# Designing a nanobody against a bacterial TfoX N-terminal domain

A binder for this site has to satisfy greasy and charged side chains at close quarters. Methionine, leucine and aromatic rings lie among glutamates, arginines and lysines, on a surface made partly of strands and partly of loops. The target is a bacterial TfoX N-terminal domain-containing protein, and the binder is a nanobody (VHH) of 122 residues.

Target sequence: MATTQEFADKVCRRMAPFGNVRRRKMFGEYLVYVNERPVLTLCDNRVFVKKLPQVAVLMADAECGYPYEGAKEAYLLNLGDDARIDALLPMLMEHTPLPKPRKKKSE

Starting nanobody: QVQLQESGGGSVQPGGSLTLSCAASGYLSSLYMVGWFRQAPGKENEGVAAIFIRSGRTTYADSVKGRFTISRDNAKDTVYLRMNSLKPEDTAIYYCASPKDPDDFFDGFAYWGQGTQVTVSS

Every structure and every binding outcome described here is computed, not measured. Residues are numbered sequentially along each chain, without an antibody numbering scheme. Replacements are always in the nanobody, and each mutant is made from and compared with the reference, the best design up to that point.

## CDR1 and CDR2

The nanobody's Tyr32, in CDR1, lies against target Glu69 and hydrogen-bonds to its backbone, while Ala50, in CDR2, touches target Phe27. Does Tyr32→Arg/Ala50→Leu leave the nanobody binding its target better or worse than the reference?

Prediction: Worse. Arg32 rests on target Gly70 without the hydrogen bond, and Leu50 still meets Phe27, but the pose shifts. The nanobody's Met33 and Thr59 lose their packing on Phe27, and new contacts with target Tyr68 and Arg24 apparently do not compensate. Either replacement could be responsible.

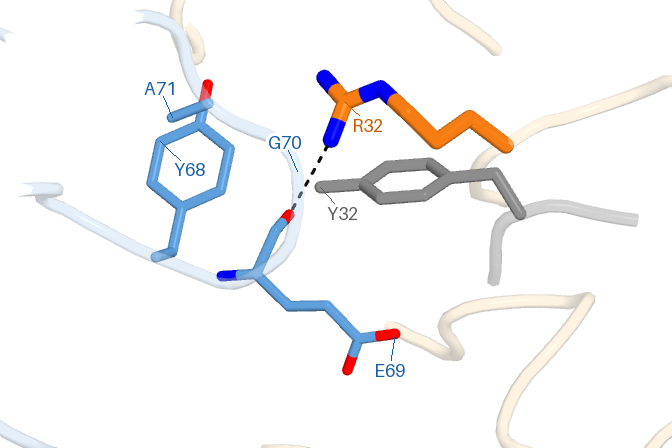
Close-up of Tyr32→Arg near target Tyr68, Glu69 and Gly70, with the old side chain in gray, the new one in orange and target residues in blue. These views use one predicted model apiece and draw its polar contacts as dashes; only those that persist from model to model count as bonds in the text.

Gly35 in CDR1 only grazes target Phe27. Thr59 in CDR2 packs against that residue and hydrogen-bonds to the backbone of both Phe27 and Met1. Would Gly35→Leu/Thr59→Tyr count as affinity maturation?

Prediction: No, computed affinity falls sharply, and no reliable binding pose emerges. The added bulk may crowd Phe27 or disturb the nanobody's fold, but the effects of the two replacements cannot be separated.

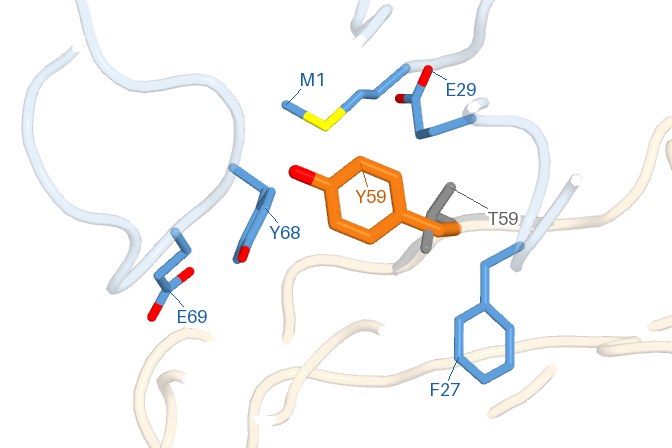
Thr59→Tyr laid onto the earlier design's pose, near target Met1, Phe27 and Glu29.

## CDR3 and the target's nonpolar patch

Asp101 in CDR3 has no lasting contact with the target. Is a colleague right to think that Asp101→Ser binds more poorly than the reference?

Prediction: No, it is expected to bind more strongly, and it becomes the reference. Ser101 makes no steady contact either, and the salt bridge from the nanobody's Asp107 to target Arg24 disappears, so the contacts do not explain the gain. Removing a charge from this acidic loop may help it settle.

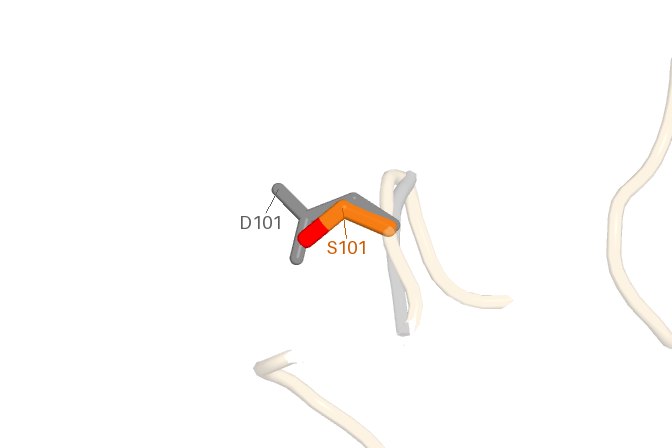
Close-up of Asp101→Ser, with no target residue near enough to be drawn.

In this reference, Phe105 of CDR3 lies against target Met26, Phe27 and Tyr68. Its neighbor Phe106 sits among target Met26, Glu29, Tyr30, Leu31 and Thr41, and its backbone hydrogen-bonds to Arg24. Is Phe105→Thr/Phe106→Leu an improvement or a regression?

Prediction: A large regression, with no dependable pose. Losing both rings probably removes much of the buried nonpolar surface, although this mutant cannot show which loss matters more.

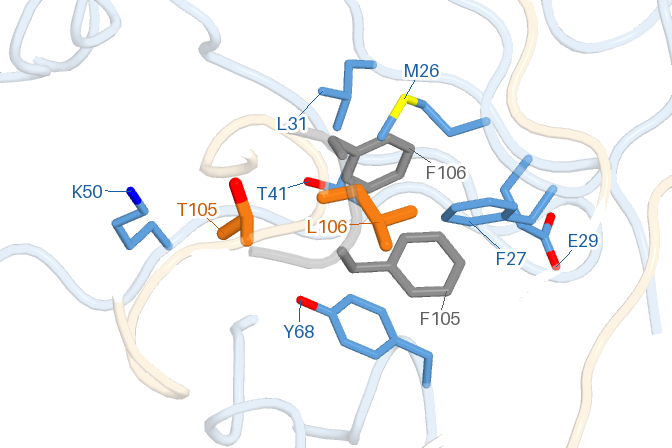
Phe105→Thr/Phe106→Leu with target Met26, Phe27, Leu31, Thr41 and Tyr68.

Does Phe106→Glu, which puts an acid in place of the ring beside target Met26 and Leu31, impair binding?

Prediction: Yes, modelled binding is severely impaired and the complex has no trustworthy arrangement. A carboxylate would likely have to shed water to enter this largely nonpolar site, and it would lie close to the like charge of target Glu29.

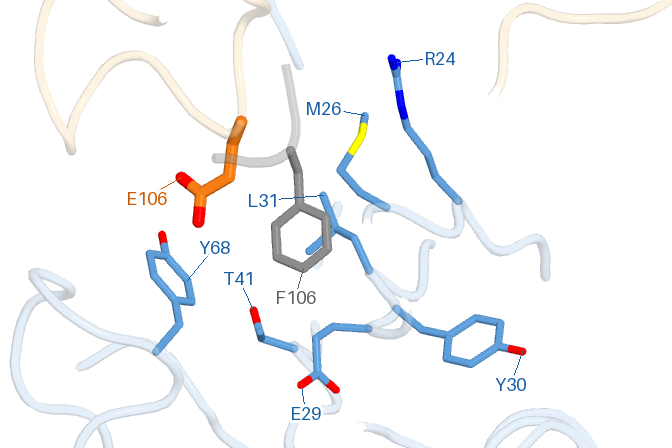
Phe106→Glu laid onto the earlier design's pose, among target Met26, Glu29, Tyr30, Leu31 and Thr41.

Is Phe106→Ser, a small neutral substitute for the same closely packed ring, tolerated without loss of affinity?

Prediction: No, much of the expected affinity is lost, again without a convincing pose. Charge therefore cannot be the whole problem at this position. Serine presumably leaves empty the space that the ring fills.

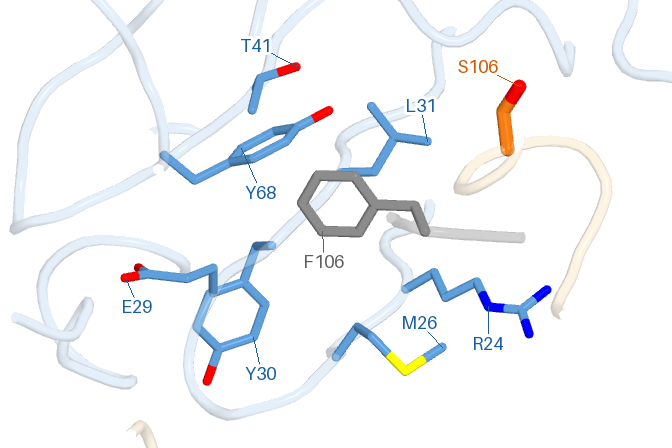
Phe106→Ser laid onto the earlier design's pose, among target Arg24, Met26, Leu31 and Thr41.

## Around the target's Tyr68 and Glu69

Pro102 in CDR3 rests on target Gly70, and its backbone hydrogen-bonds to target Tyr68, one of the residues that Phe105 touches. With Pro102→Ile/Phe105→Trp, does the nanobody hold the target better or worse than the reference does?

Prediction: Far worse, and the nanobody cannot be placed with confidence. Isoleucine removes proline's restraint on the backbone, while tryptophan needs more room than phenylalanine. Either could upset the loop.

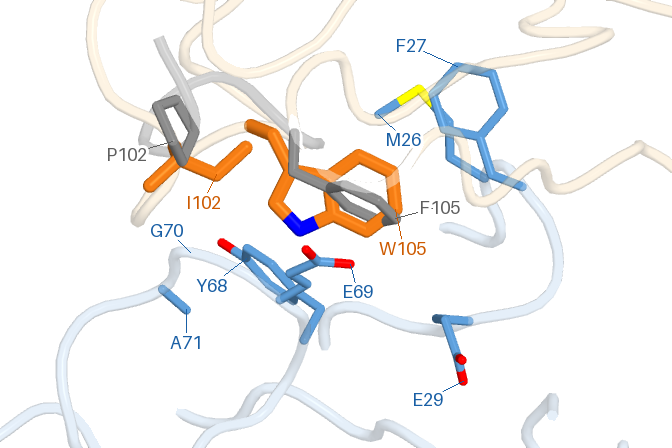
Pro102→Ile/Phe105→Trp with target Met26, Phe27, Tyr68 and Gly70.

Would Pro102→Leu alone, at the point where CDR3 meets target Tyr68 and Gly70, mature affinity?

Prediction: No, it greatly erodes computed affinity and leaves the pose uncertain. Leucine is also nonpolar, so proline probably contributes through its shape. Its compact ring fits against a glycine and may hold CDR3 in the conformation needed for binding.

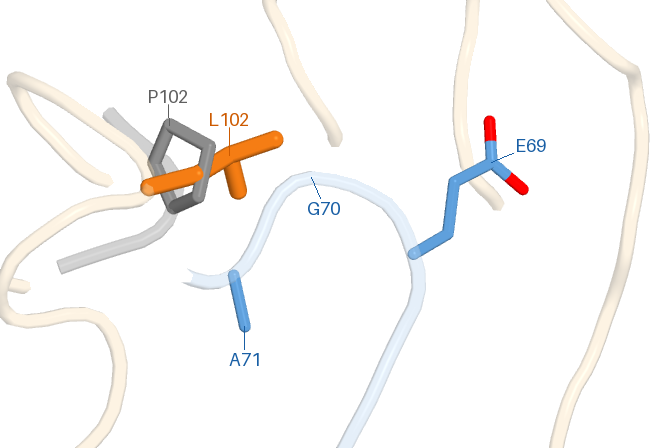
Pro102→Leu beside target Glu69, Gly70 and Ala71.

Phe52 in CDR2 lies against target Glu69. Is it true that Phe52→Arg binds more poorly than the reference?

Prediction: Yes, modelled binding is weaker. Arg52 still touches Glu69 but forms no salt bridge, and the nanobody's Thr59 loses its hydrogen bond to the backbone of target Phe27. A flat ring seems to support the glutamate's side chain better than a flexible cation does, despite the opposite charges.

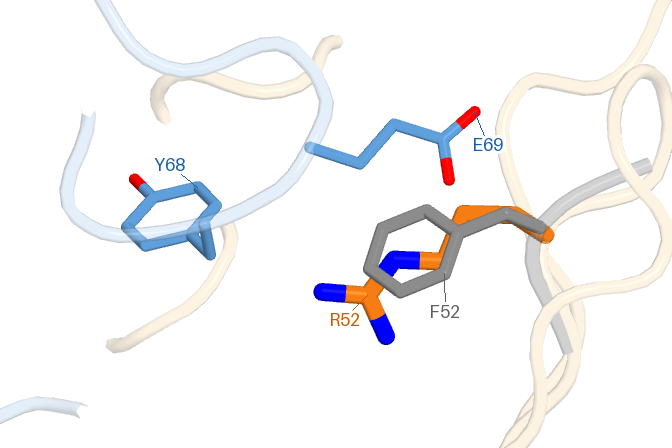
Phe52→Arg next to target Tyr68 and Glu69.

Is Phe105→Val, which shortens the side chain touching target Met26, Phe27 and Tyr68, an improvement or a regression?

Prediction: A steep regression, with no well-defined complex. Valine keeps the nonpolar character but is probably too short to link the target's Phe27 loop with its Tyr68 loop.

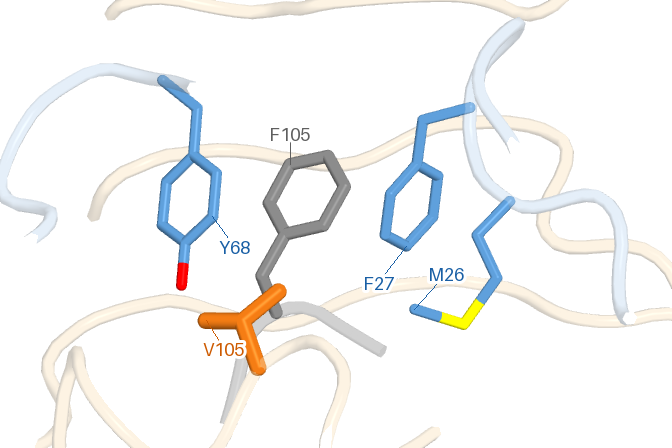
Phe105→Val with target Met26, Phe27 and Tyr68.

Does Phe105→Arg, a long charged side chain facing those same three target residues, impair binding?

Prediction: Yes, predicted binding suffers badly, and no credible pose is found. Arginine has the reach that valine lacks, but it brings a charge among a methionine and two aromatic rings. Together the two mutants suggest that this position needs both size and a nonpolar face.

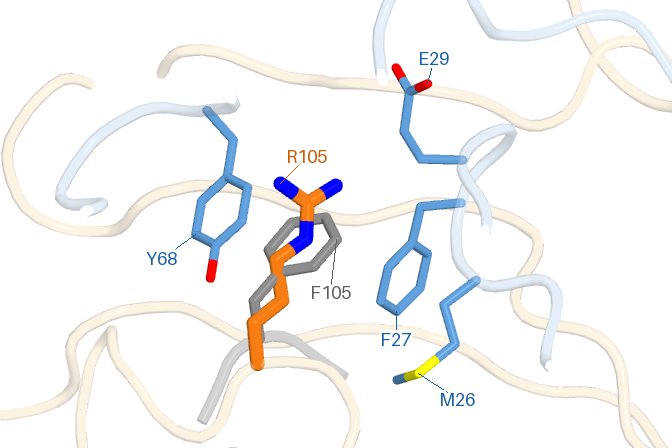
Phe105→Arg with target Met26, Phe27, Glu29 and Tyr68.

Tyr32 in CDR1 still packs on target Glu69 and hydrogen-bonds to its backbone. Is Tyr32→His tolerated without loss of affinity?

Prediction: No, expected affinity drops. His32 keeps both interactions, and the salt bridge from Asp107 to target Arg24 returns, along with some CDR3 packing on target Glu29 and Lys72. However, Pro102 loses its backbone hydrogen bond to target Tyr68. The larger tyrosine may help keep the two partners aligned here.

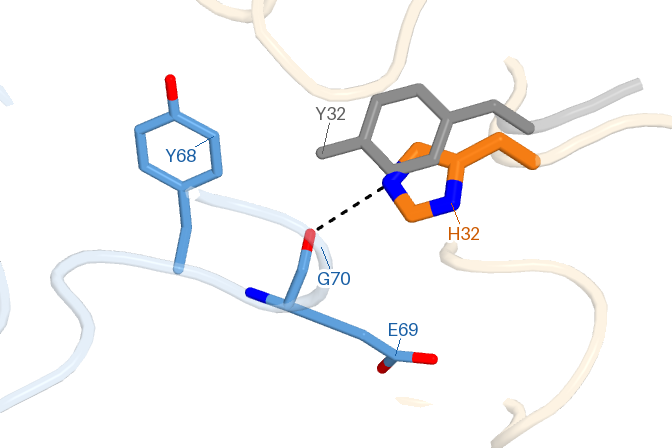
Tyr32→His beside target Tyr68, Glu69 and Gly70.

## Around the target's Met26 and Phe27

Thr59 in CDR2 packs on target Phe27 and hydrogen-bonds to its backbone, whereas Asp104 in CDR3 has no steady partner on the target. Does Thr59→Trp/Asp104→Glu leave the nanobody a better or a worse binder than the reference?

Prediction: Better, and both replacements pass into the reference. Trp59 keeps the hydrogen bond and spreads its packing from Phe27 onto target Gly28, while Glu104 stays without a lasting contact. Broader coverage of this loop by the indole is a plausible cause, but neither replacement is tested alone.

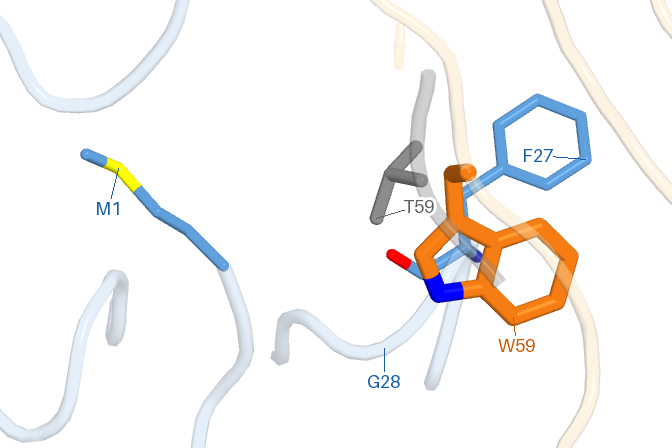
Thr59→Trp with target Met1, Phe27 and Gly28.

Phe109 in CDR3 touches target Met26 and Phe27. Would Phe109→Trp be an affinity-maturing change?

Prediction: Yes, computed affinity rises, and this mutant becomes the reference. Trp109 packs on Phe27, though neither it nor Phe105 now touches Met26. The nanobody's Asp107 lies against target Arg24 and regains its salt bridge. The larger ring may seat CDR3 more favorably, but the salt bridge is unlikely to be the whole explanation, since it also appears in the weaker Tyr32→His mutant.

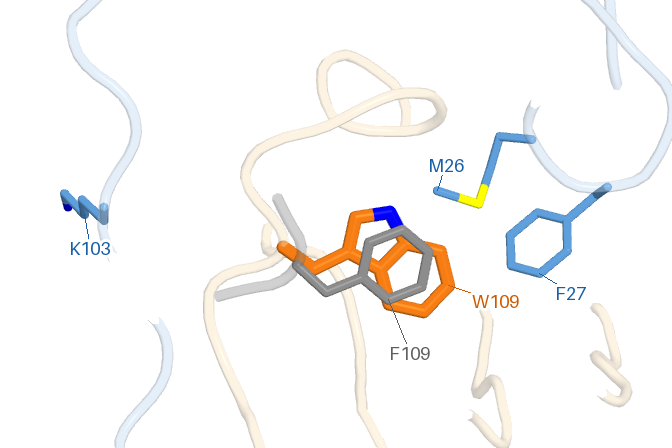
Phe109→Trp with target Met26, Phe27 and Lys103.

Phe106 remains nestled among target Met26, Glu29, Tyr30, Leu31 and Thr41. Would a colleague be right to expect poorer binding from Phe106→His?

Prediction: Yes, modelled binding is much poorer. His106 keeps the backbone hydrogen bond to target Arg24 and touches Tyr30, Leu31 and Tyr68, but it loses Met26, Glu29 and Thr41. Aromaticity alone seems insufficient when the ring is smaller and more polar.

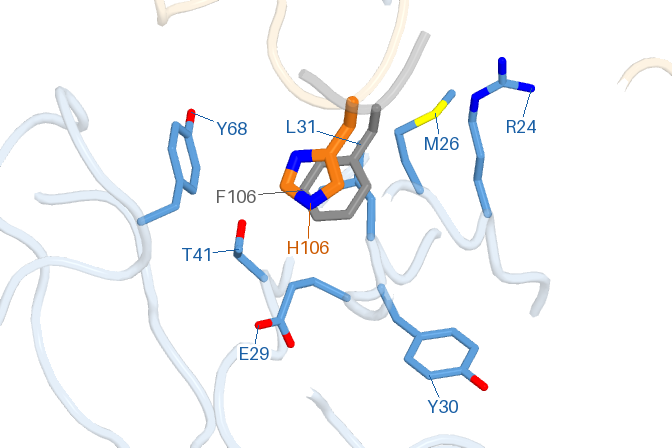
Phe106→His among target Arg24, Met26, Tyr30, Leu31 and Tyr68.

Is Phe106→Leu, now tried by itself in the same strand-lined site, an improvement or a regression?

Prediction: A major regression. Leu106 holds the hydrogen bond to target Arg24 and still meets Met26, Glu29 and Leu31, but no longer Tyr30 or Thr41. A new hydrogen bond from Asp107 to target Tyr33 does not rescue it. All the replacements at this position point to a need for a ring that is both broad and nonpolar.

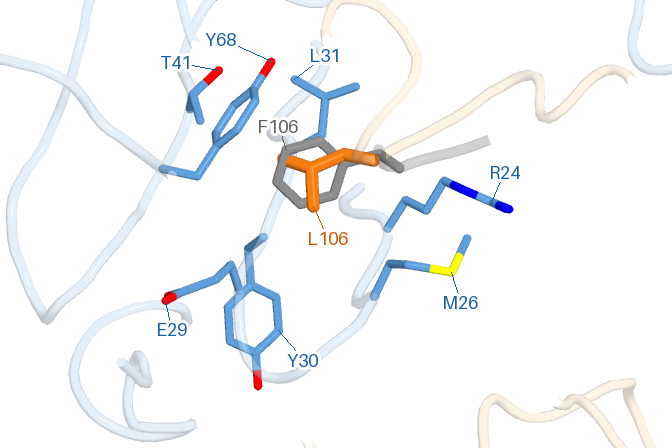
Phe106→Leu among target Met26, Glu29, Tyr30, Leu31 and Thr41.

## The target loop from Tyr68 to Lys72

Pro102 continues to lie on target Gly70, with its backbone hydrogen-bonded to Tyr68. Does Pro102→Asp impair binding?

Prediction: Yes, predicted binding is heavily impaired, with no reliable pose. Any attraction to nearby target Lys72 fails to compensate. Since nonpolar and acidic substitutes both fare badly, loss of the proline ring is the likeliest common cause.

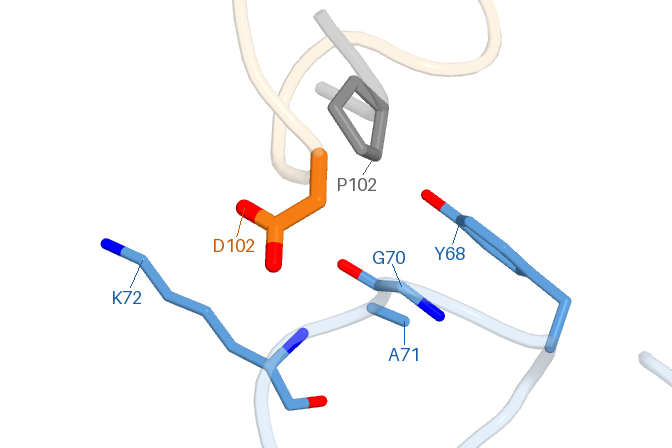
Pro102→Asp near target Tyr68, Gly70, Ala71 and Lys72.

In CDR2, Phe52 rests on target Glu69, and Arg57 just brushes target Met1 and Glu69. Is Phe52→Tyr/Arg57→Ser tolerated without loss of affinity?

Prediction: Yes, expected affinity is about unchanged, and the reference stays as it is. Tyr52 packs on Glu69 as before, Ser57 hardly reaches it, and Phe105 regains contact with target Met26. Arg57 appears to contribute little, unless the two replacements offset each other.

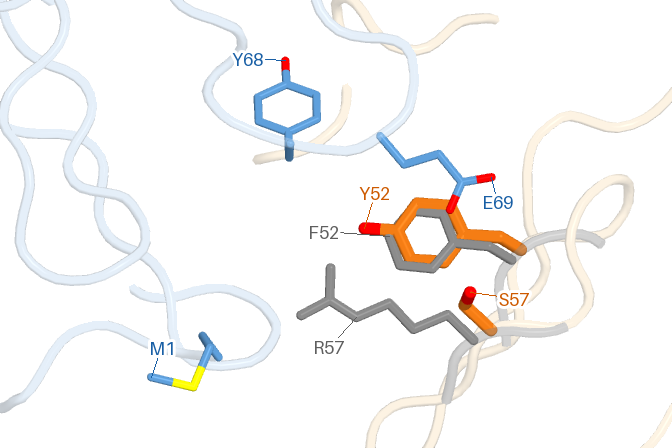
Phe52→Tyr/Arg57→Ser with target Met1, Tyr68 and Glu69.

Phe52→Tyr alone adds a hydroxyl to the ring against target Glu69. Does this mutant bind the target better or worse than the reference?

Prediction: Neither, as computed binding is about equal, and the replacement is not kept. Tyr52 preserves the packing without adding a hydrogen bond to the target, and Phe105 again touches target Met26. The ring seems to be what counts, and the similar result with or without Arg57→Ser supports a minor role for that arginine.

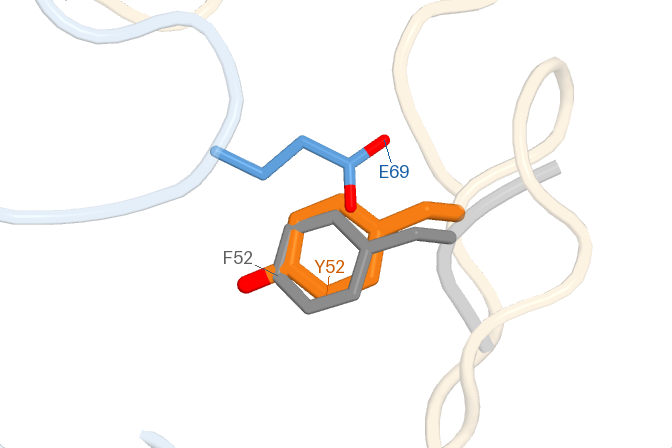
Phe52→Tyr against target Glu69.

## What this target asks of a binder

The best design overall carries Thr59→Trp/Asp101→Ser/Asp104→Glu/Phe109→Trp. It is predicted to bind far better than the starting nanobody, with a confidently modelled interface.

Final nanobody: QVQLQESGGGSVQPGGSLTLSCAASGYLSSLYMVGWFRQAPGKENEGVAAIFIRSGRTWYADSVKGRFTISRDNAKDTVYLRMNSLKPEDTAIYYCASPKSPDEFFDGWAYWGQGTQVTVSS

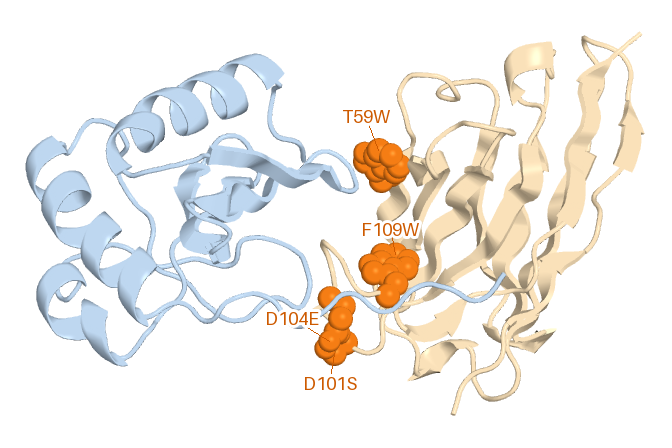
The whole final complex, with the target in pale blue, the nanobody in pale orange and the side chains that differ from the start as orange spheres.

The predictions favor an interface built on aromatic rings. The nanobody's Phe106 fills the site formed by target Met26, Glu29, Tyr30, Leu31 and Thr41, and its Phe105 spans target Phe27 and Tyr68. Target Phe27 is further enclosed by the nanobody's Met33, Phe37, Ala50, Trp59 and Trp109. Tryptophan is favored at position 109 and suits position 59, where its gain is shared with Asp104→Glu.

Along the target's Tyr68 loop, the predictions favor nanobody proline at 102, tyrosine at 32, and phenylalanine or tyrosine at 52. Polar contacts border this core: the nanobody's Ser55 bonds to target Glu69, Asp103 pairs with target Lys72, and Asp107 pairs with target Arg24 and Arg102, though none of these three nanobody positions is varied. Serine is preferred to aspartate at 101, despite having no steady contact.

The changes to avoid, according to the models, are smaller, polar or charged side chains at nanobody positions 105 and 106, loss of the proline at 102, and charges added merely because an opposite one lies nearby.